A surface that mixes exposed tyrosines and aliphatic side chains with charged and polar groups poses a chemical problem: a binder must cover the greasy parts while compensating any polar group it deprives of water. Here that surface belongs to a nucleotidyltransferase domain-containing protein from Cyanophyceae, and its partner is a 79-residue minibinder.

Target: MNSSQLKPILQKLKQSLFGLYQDKLEAIILYGSQARGDAKEFSDIDILVILKRQINPYQEIDKTSNIIYEICQEYDVLISRHFISAENFETTNTPFIHNVKKEGIYL

Starting binder: SLEEILAGFSPDDQETIRRFHRMLRVMQLDLAILRAAGGSEEEDQKLVELLKNKAREVIAANPSPAVRAAQQQLLDEYL

The two are predicted to dock like this:
Amino acid sequence: MNSSQLKPILQKLKQSLFGLYQDKLEAIILYGSQARGDAKEFSDIDILVILKRQINPYQEIDKTSNIIYEICQEYDVLISRHFISAENFETTNTPFIHNVKKEGIYL
Amino acid sequence: SLEEILAGFSPDDQETIRRFHRMLRVMQLDLAILRAAGGSEEEDQKLVELLKNKAREVIAANPSPAVRAAQQQLLDEYL
């Protein structure tokens, strides 16, 4: 997906998630093939949602499902979302978090 | 396969079925995310039921029995 196709999707995603979470939302990071620029046609859009408080993944998936489904339908894309607290993002030293910090793009 | 299911439908009905298929794929991603985050078996089952109920509501809202049957076939395959 080229940047002209990706940019409006990311703008809508940012607006919708900041509208939902408001002060609870610390950041949204695009990572994976879209962030690296090596995405193939039909590659997922991968985002990491950083929240200021400890999280329950089930609750966060449930809260965001309508937003994600609507954007996926509107733009004919798939969006994968992971959730982490700001504290865990700062303190976790897994290869996944290392790669997100290395190659991720803040929305 | 999705192409076999789509065969014989009008272009409008094919688009409806493709949109439903896309929703199911996002639902599969949601389940994978919960499992990777260490969700309990109870939380996993709650999410599966939530997602199935959302899909069933979309199926029930469609006026075409043939489209509903195609959507149900996809639901059974993907969730």
């Amino acid at each position: 997906m080229n940047s002209s196709q990706l940019k409006p999707i990311l703008q809508k995603l940012k607006q919708s998630l900041f509208g939902l979470y408001q002060d609870k939302l610390e950041a949204i990071i695009l990572y994976g093939s879209q962030a690296r620029g090596d995405a193939k046609e039909f590659s997922d859009i991968d985002i990491l949602v950083i929240l200021k408080r400890q999280i329950n993944p089930y609750q966060e998936i449930d809260k965001t499902s309508n937003i994600i489904y609507e954007i996926c339908q509107e733009y004919d894309v798939l969006i994968s979302r992971h959730f982490i607290s700001a504290e865990n993002f700062e303190t976790t030293n897994t290869p996944f978090i290392h790669n997100v910090k290395k190659e991720g793009i803040y929305l | 396969s999705l192409e076999e299911i789509l065969a014989g439908f009008s272009p409008d009905d094919q688009e409806t079925i493709r949109r439903f298929h896309r929703m199911l794929r996002v639902m599969q991603l949601d389940l994978a995310i919960l499992r990777a985050a260490g969700g309990s078996e109870e939380e996993d089952q709650k999410l599966v039921e939530l997602l199935k109920n959302k899909a069933r509501e979309v199926i029930a809202a469609n006026p075409s029995p043939a489209v509903r049957a195609a959507q149900q076939q996809l639901l059974d395959e993907y969730l």

All structures and effects on binding described here are computed predictions, not laboratory measurements.

At the start, the binder's second helix runs from target Gln73 past Tyr69 to the strand bearing Ser80, Arg81 and His82. Its third helix meets target Tyr58, Ile61 and Asp62. Each round edits the baseline, meaning the best binder so far.

Round 1 makes E43I in the third helix, giving a predicted better binder than the baseline. Binder Glu43 only grazes target Asn56 and Tyr58, and Ile43 has no lasting contact. Elsewhere, binder Leu50 gains target Tyr58 as binder Leu34 loses it, and binder Lys54 reaches target Ser65. The benefit may therefore be indirect, through the seating of the helix. E43I is kept.

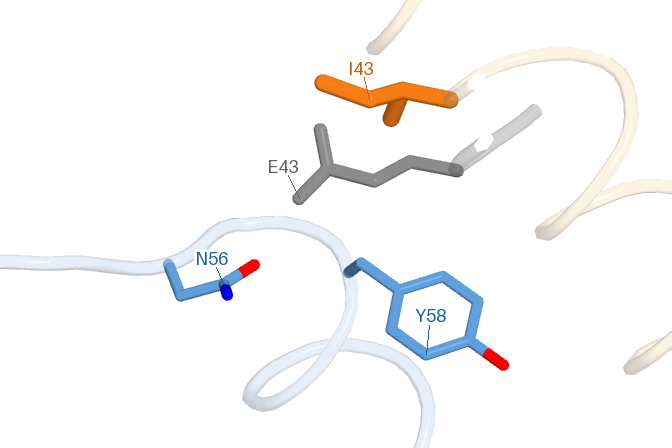
E43I beside target Asn56 and Tyr58, with the old side chain gray, the new one orange and target residues blue. The close-ups each come from a single predicted structure, whose polar contacts are dashed; a bond that most other predictions lack is treated as absent in the text.

Round 2 pairs R25F with L47Y, and predicted binding suffers greatly. In the baseline, binder Arg25 rests on target Leu78, and binder Leu47 on target Tyr58 and Ile61. The variant cannot be placed reliably. Either aromatic ring might crowd the interface, but their effects cannot be separated. Both are discarded.

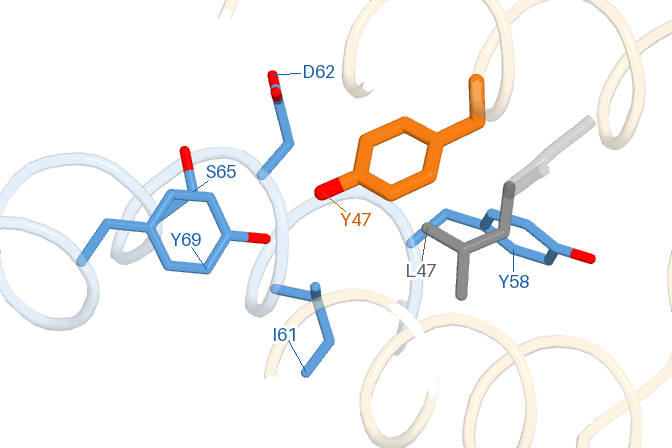
L47Y among target Tyr58, Ile61, Asp62, Ser65 and Tyr69.

Round 3 sets L50A against the baseline, and predicted binding is a tie. Binder Leu50 lies against target Tyr58 and Asp62, whereas alanine hardly reaches Tyr58. Binder Leu34 regains that tyrosine and binder Arg22 hydrogen-bonds to target Gln73, perhaps compensating, while binder Lys54 shifts toward target Tyr69. The baseline retains Leu50.

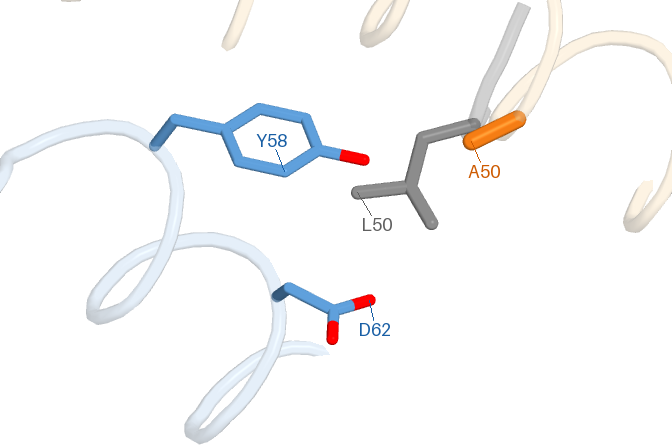
L50A beside target Tyr58 and Asp62.

Round 4 introduces D30Y, and the result is expected to bind far more poorly. Binder Asp30 touches target Ile61, hydrogen-bonds to Tyr69 and forms a salt bridge with Arg81. With tyrosine, no dependable arrangement emerges, plausibly because the ring is too large for the space among these residues. The edit is dropped.

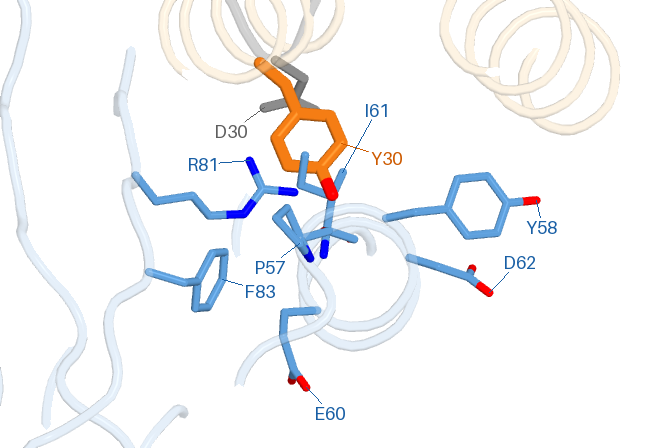
D30Y, overlaid on the earlier design's pose, near target Tyr58, Ile61 and Arg81.

With R22H and L51M in round 5, modelled binding falls sharply. Binder Arg22 lies against target Cys72 and pairs with Asp76, while binder Leu51 just brushes target Tyr69. The variant's placement is uncertain. Losing the salt bridge is a tempting explanation, but a double edit cannot establish it. Neither edit is kept.

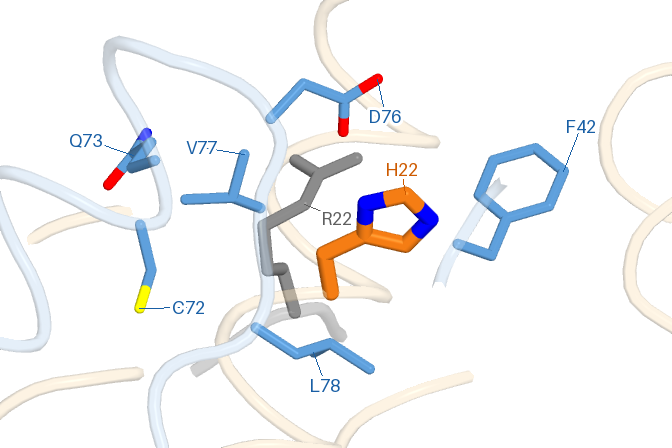
R22H near target Cys72, Gln73, Asp76 and Leu78.

Round 6 compares D30T with the baseline, and the predicted advantage goes to the variant. Binder Thr30 keeps the contact with target Ile61, gives up the hydrogen bond to Tyr69, and replaces the Arg81 salt bridge with a hydrogen bond. Binder Arg22 also gains target Gln73, and binder Leu29 gains target Asp44. Threonine probably suits this partly greasy spot because it is compact and polar without carrying a charge that is costly to bury. D30T is carried forward.

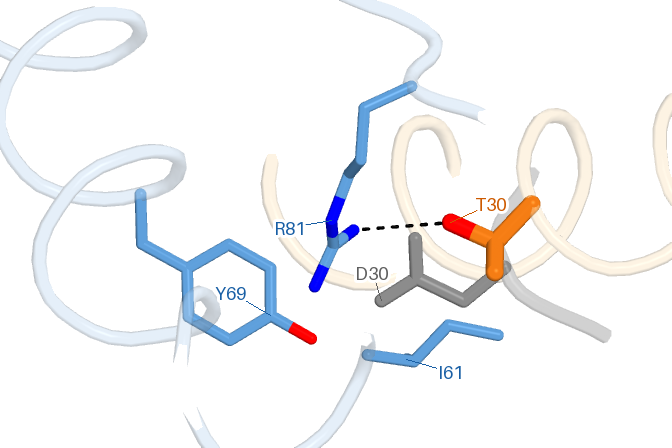
D30T with target Ile61, Tyr69 and Arg81.

Round 7 makes R22Y, yielding a far poorer predicted binder. Binder Arg22 now touches target Cys72, hydrogen-bonds to Gln73 and pairs with Asp76. The tyrosine variant finds no convincing fit. Since histidine also appeared in a much poorer variant, this position may disfavor rigid rings. Arg22 stays.

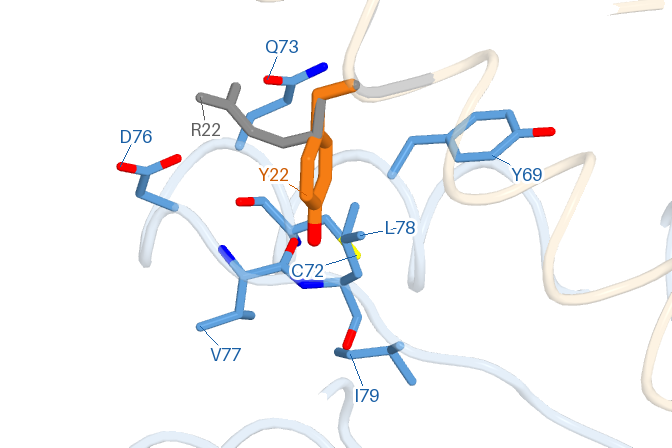
R22Y, overlaid on the earlier design's pose, near target Cys72, Gln73, Asp76 and Leu78.

Round 8 combines R22L, M27D and I33T, and computed binding improves. Binder Leu22 gives up arginine's polar bonds but keeps target Cys72 and Gln73 and adds Leu78. Binder Asp27 touches target Tyr69, as methionine did, and adds a hydrogen bond to it. Binder Thr33 preserves the contact with target His82 and gains a hydrogen bond to Ser80. This round alone cannot apportion the credit, and all three edits enter the baseline.

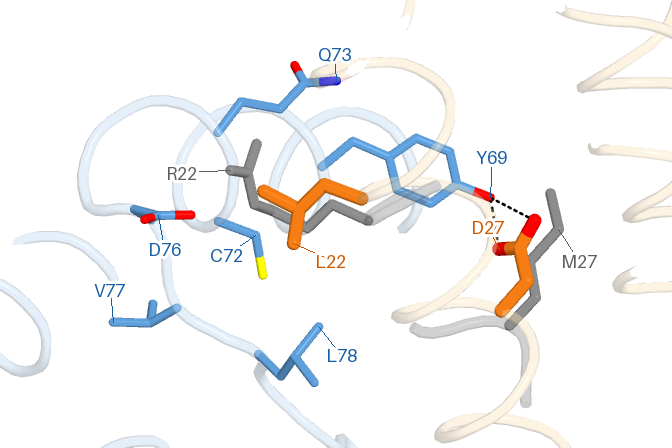
R22L and M27D with target Tyr69, Cys72, Gln73, Asp76 and Leu78.

Round 9 tests the reversal L22R, and the prediction is a draw. Binder Arg22 recovers the salt bridge to target Asp76 and the hydrogen bond to Gln73, but loses Leu78, and binder Arg19 loses a hydrogen bond to that same glutamine. Polar pairing and nonpolar packing seem interchangeable here, suggesting that the previous gain comes from binder position 27, 33 or both. Leu22 remains.

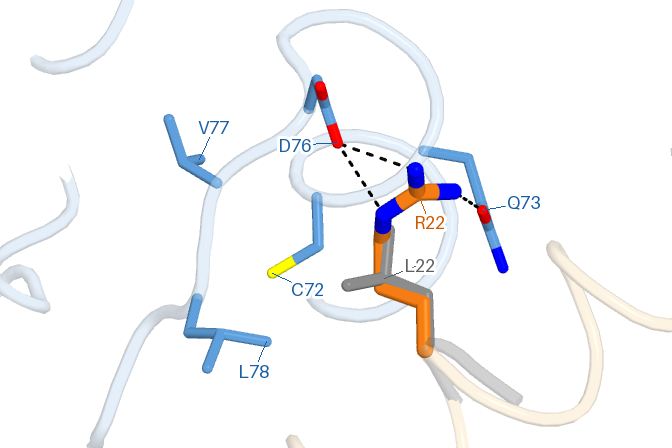
L22R beside target Cys72, Gln73, Asp76 and Leu78.

Round 10 places L29K in the binder, which is predicted to bind less well. Binder Leu29 lies across target Asp44, Leu78 and Ser80. Lysine forms salt bridges with target Asp44 and Asp46 but abandons Leu78, and binder Lys54 loses its packing against target Asp62 and Ser65. Exposed ion pairs compete with water, so they may not repay the lost packing. The edit is dropped.

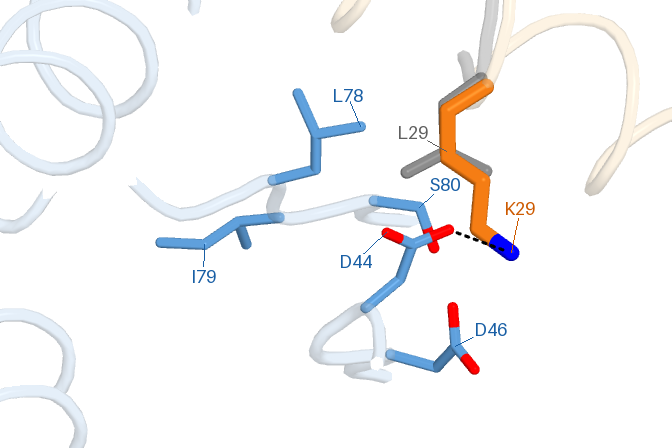
L29K with target Asp44, Asp46, Leu78 and Ser80.

Under R19S, M23F and R25I in round 11, predicted binding deteriorates severely. Binder Arg19, Met23 and Arg25 ordinarily meet target Gln73, Tyr69 and Leu78, respectively. With all three changed, there is no trustworthy complex from which to identify the cause. The baseline stands.

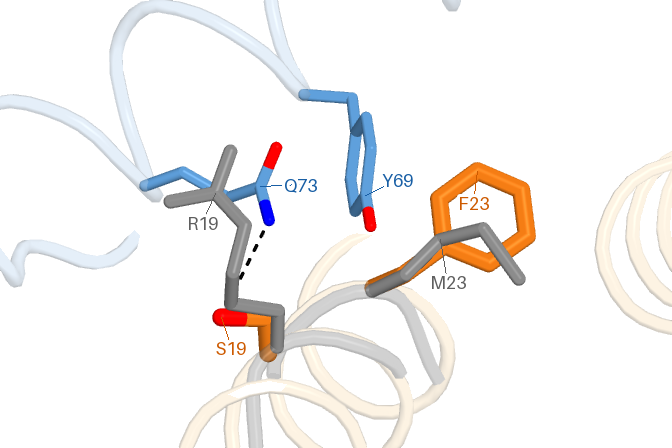
R19S and M23F near target Tyr69 and Gln73.

Round 12 weighs the reversal D27M, and the predicted advantage lies with the baseline. Methionine still touches target Tyr69 but loses aspartate's hydrogen bond, and binder Leu50 and Lys54 lose packing against target Asp62. This isolates one edit from round 8 and suggests that a good acceptor for the tyrosine hydroxyl is worth more than packing alone. Binder Asp27 is retained.

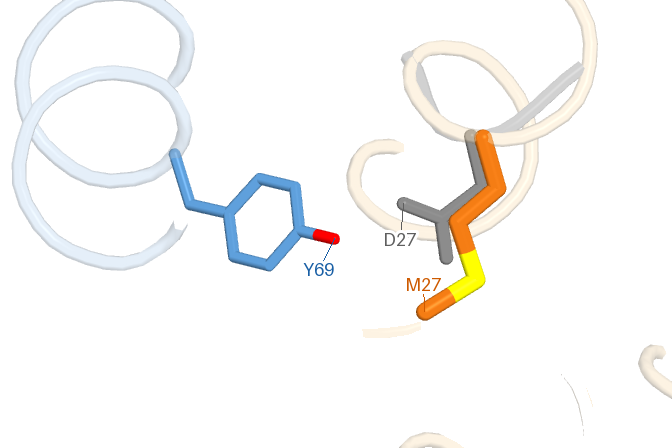
D27M beside target Tyr69.

Round 13 makes K46W, giving a weaker binder in the prediction. Both side chains rest on target Tyr58. With tryptophan, binder Leu34 also reaches that tyrosine, but binder Lys54 loses its packing against target Asp62 and Ser65. The bulky indole may unsettle the third helix, and the edit is discarded.

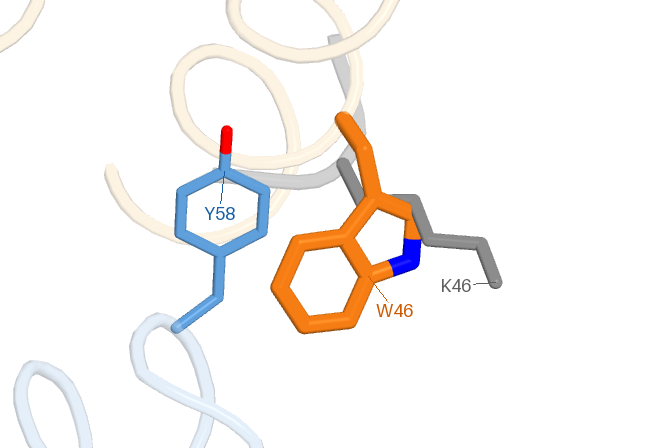
K46W beside target Tyr58.

With N62D in round 14, predicted binding is essentially unaffected. Binder position 62 lies in a loop, where neither asparagine nor aspartate makes sustained contact with the target. The baseline keeps its asparagine.

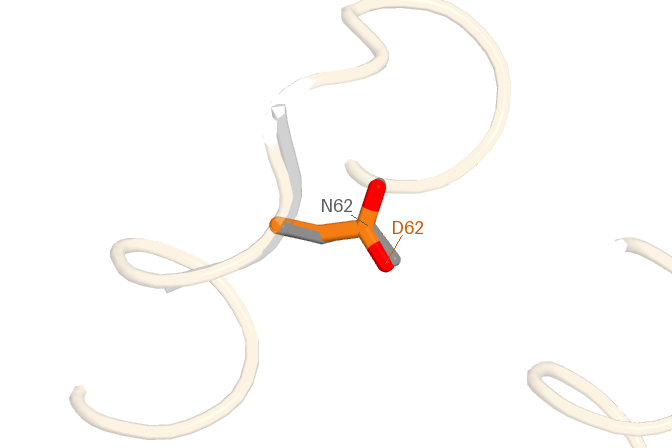
N62D in the binder, with no target residue near enough to draw.

Round 15 sets R19Q and A37Q against the baseline, and the computed advantage goes to the variant. Binder Gln19 keeps the packing and backbone hydrogen bond with target Gln73, though arginine's additional hydrogen bond is lost. Binder Gln37 touches target His82, as alanine did. The contacts do not explain the gain, and both edits are carried forward.

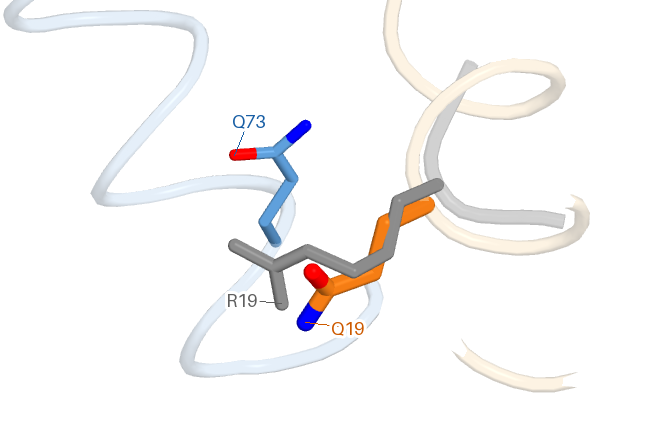
R19Q beside target Gln73.

Round 16 joins T30S with L50I, producing a binder predicted to be far poorer. Binder Thr30 engages target Ile61 and Arg81, and binder Leu50 meets target Tyr58 and Asp62, but the variant has no reliable placement. Serine lacks threonine's methyl group, and isoleucine branches closer to the backbone than leucine. The earlier tolerance of L50A casts some suspicion on T30S, although either edit could be responsible. Both are dropped.

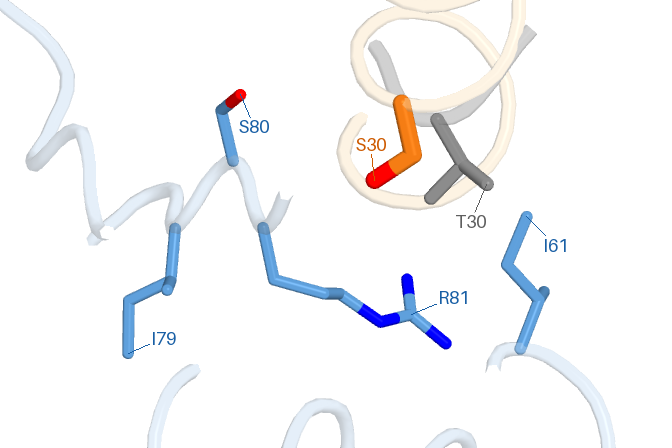
T30S, overlaid on the earlier design's pose, near target Ile61, Ile79, Ser80 and Arg81.

The best design is therefore that of round 15, which carries R19Q, R22L, M27D, D30T, I33T, A37Q and E43I. Its interface is modelled with confidence, and it is predicted to bind far better than the starting design.

Final binder: SLEEILAGFSPDDQETIRQFHLMLRVDQLTLATLRAQGGSEEIDQKLVELLKNKAREVIAANPSPAVRAAQQQLLDEYL

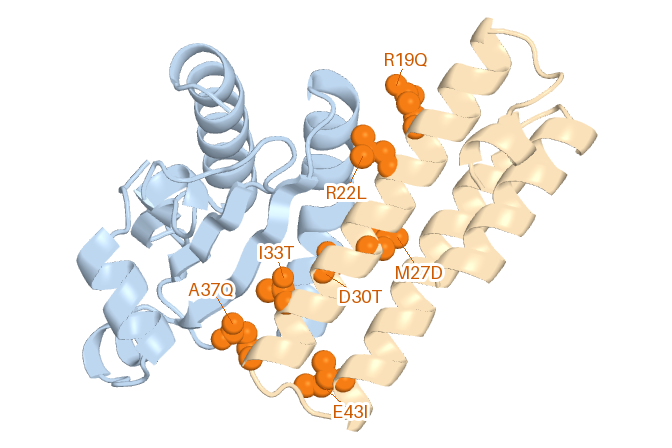
The final complex, with the target pale blue, the binder pale orange and side chains that differ from the start shown as orange spheres.

For this target, the predictions favor a second helix that sets compact polar residues among nonpolar ones. The best-supported choices are binder Thr30, which touches target Ile61 while hydrogen-bonding to Arg81, and binder Asp27, which accepts a hydrogen bond from target Tyr69. Binder Met23 and Val26 also cover that tyrosine, and binder Leu29 lies along the target strand around Leu78. Binder position 22 accepts leucine or arginine. Binder Gln19, Thr33 and Gln37 meet target Gln73, Ser80 and His82, respectively, though their individual contributions are untested.

On the third helix, binder Lys46, Leu47, Leu50 and Lys54 cover the target helix from Tyr58 to Ser65, and isoleucine is favored over glutamate at binder position 43 despite making no steady contact. The predictions argue against trading the packing of binder Leu29 for salt bridges, and against aromatic bulk at binder positions 22, 30 and 46.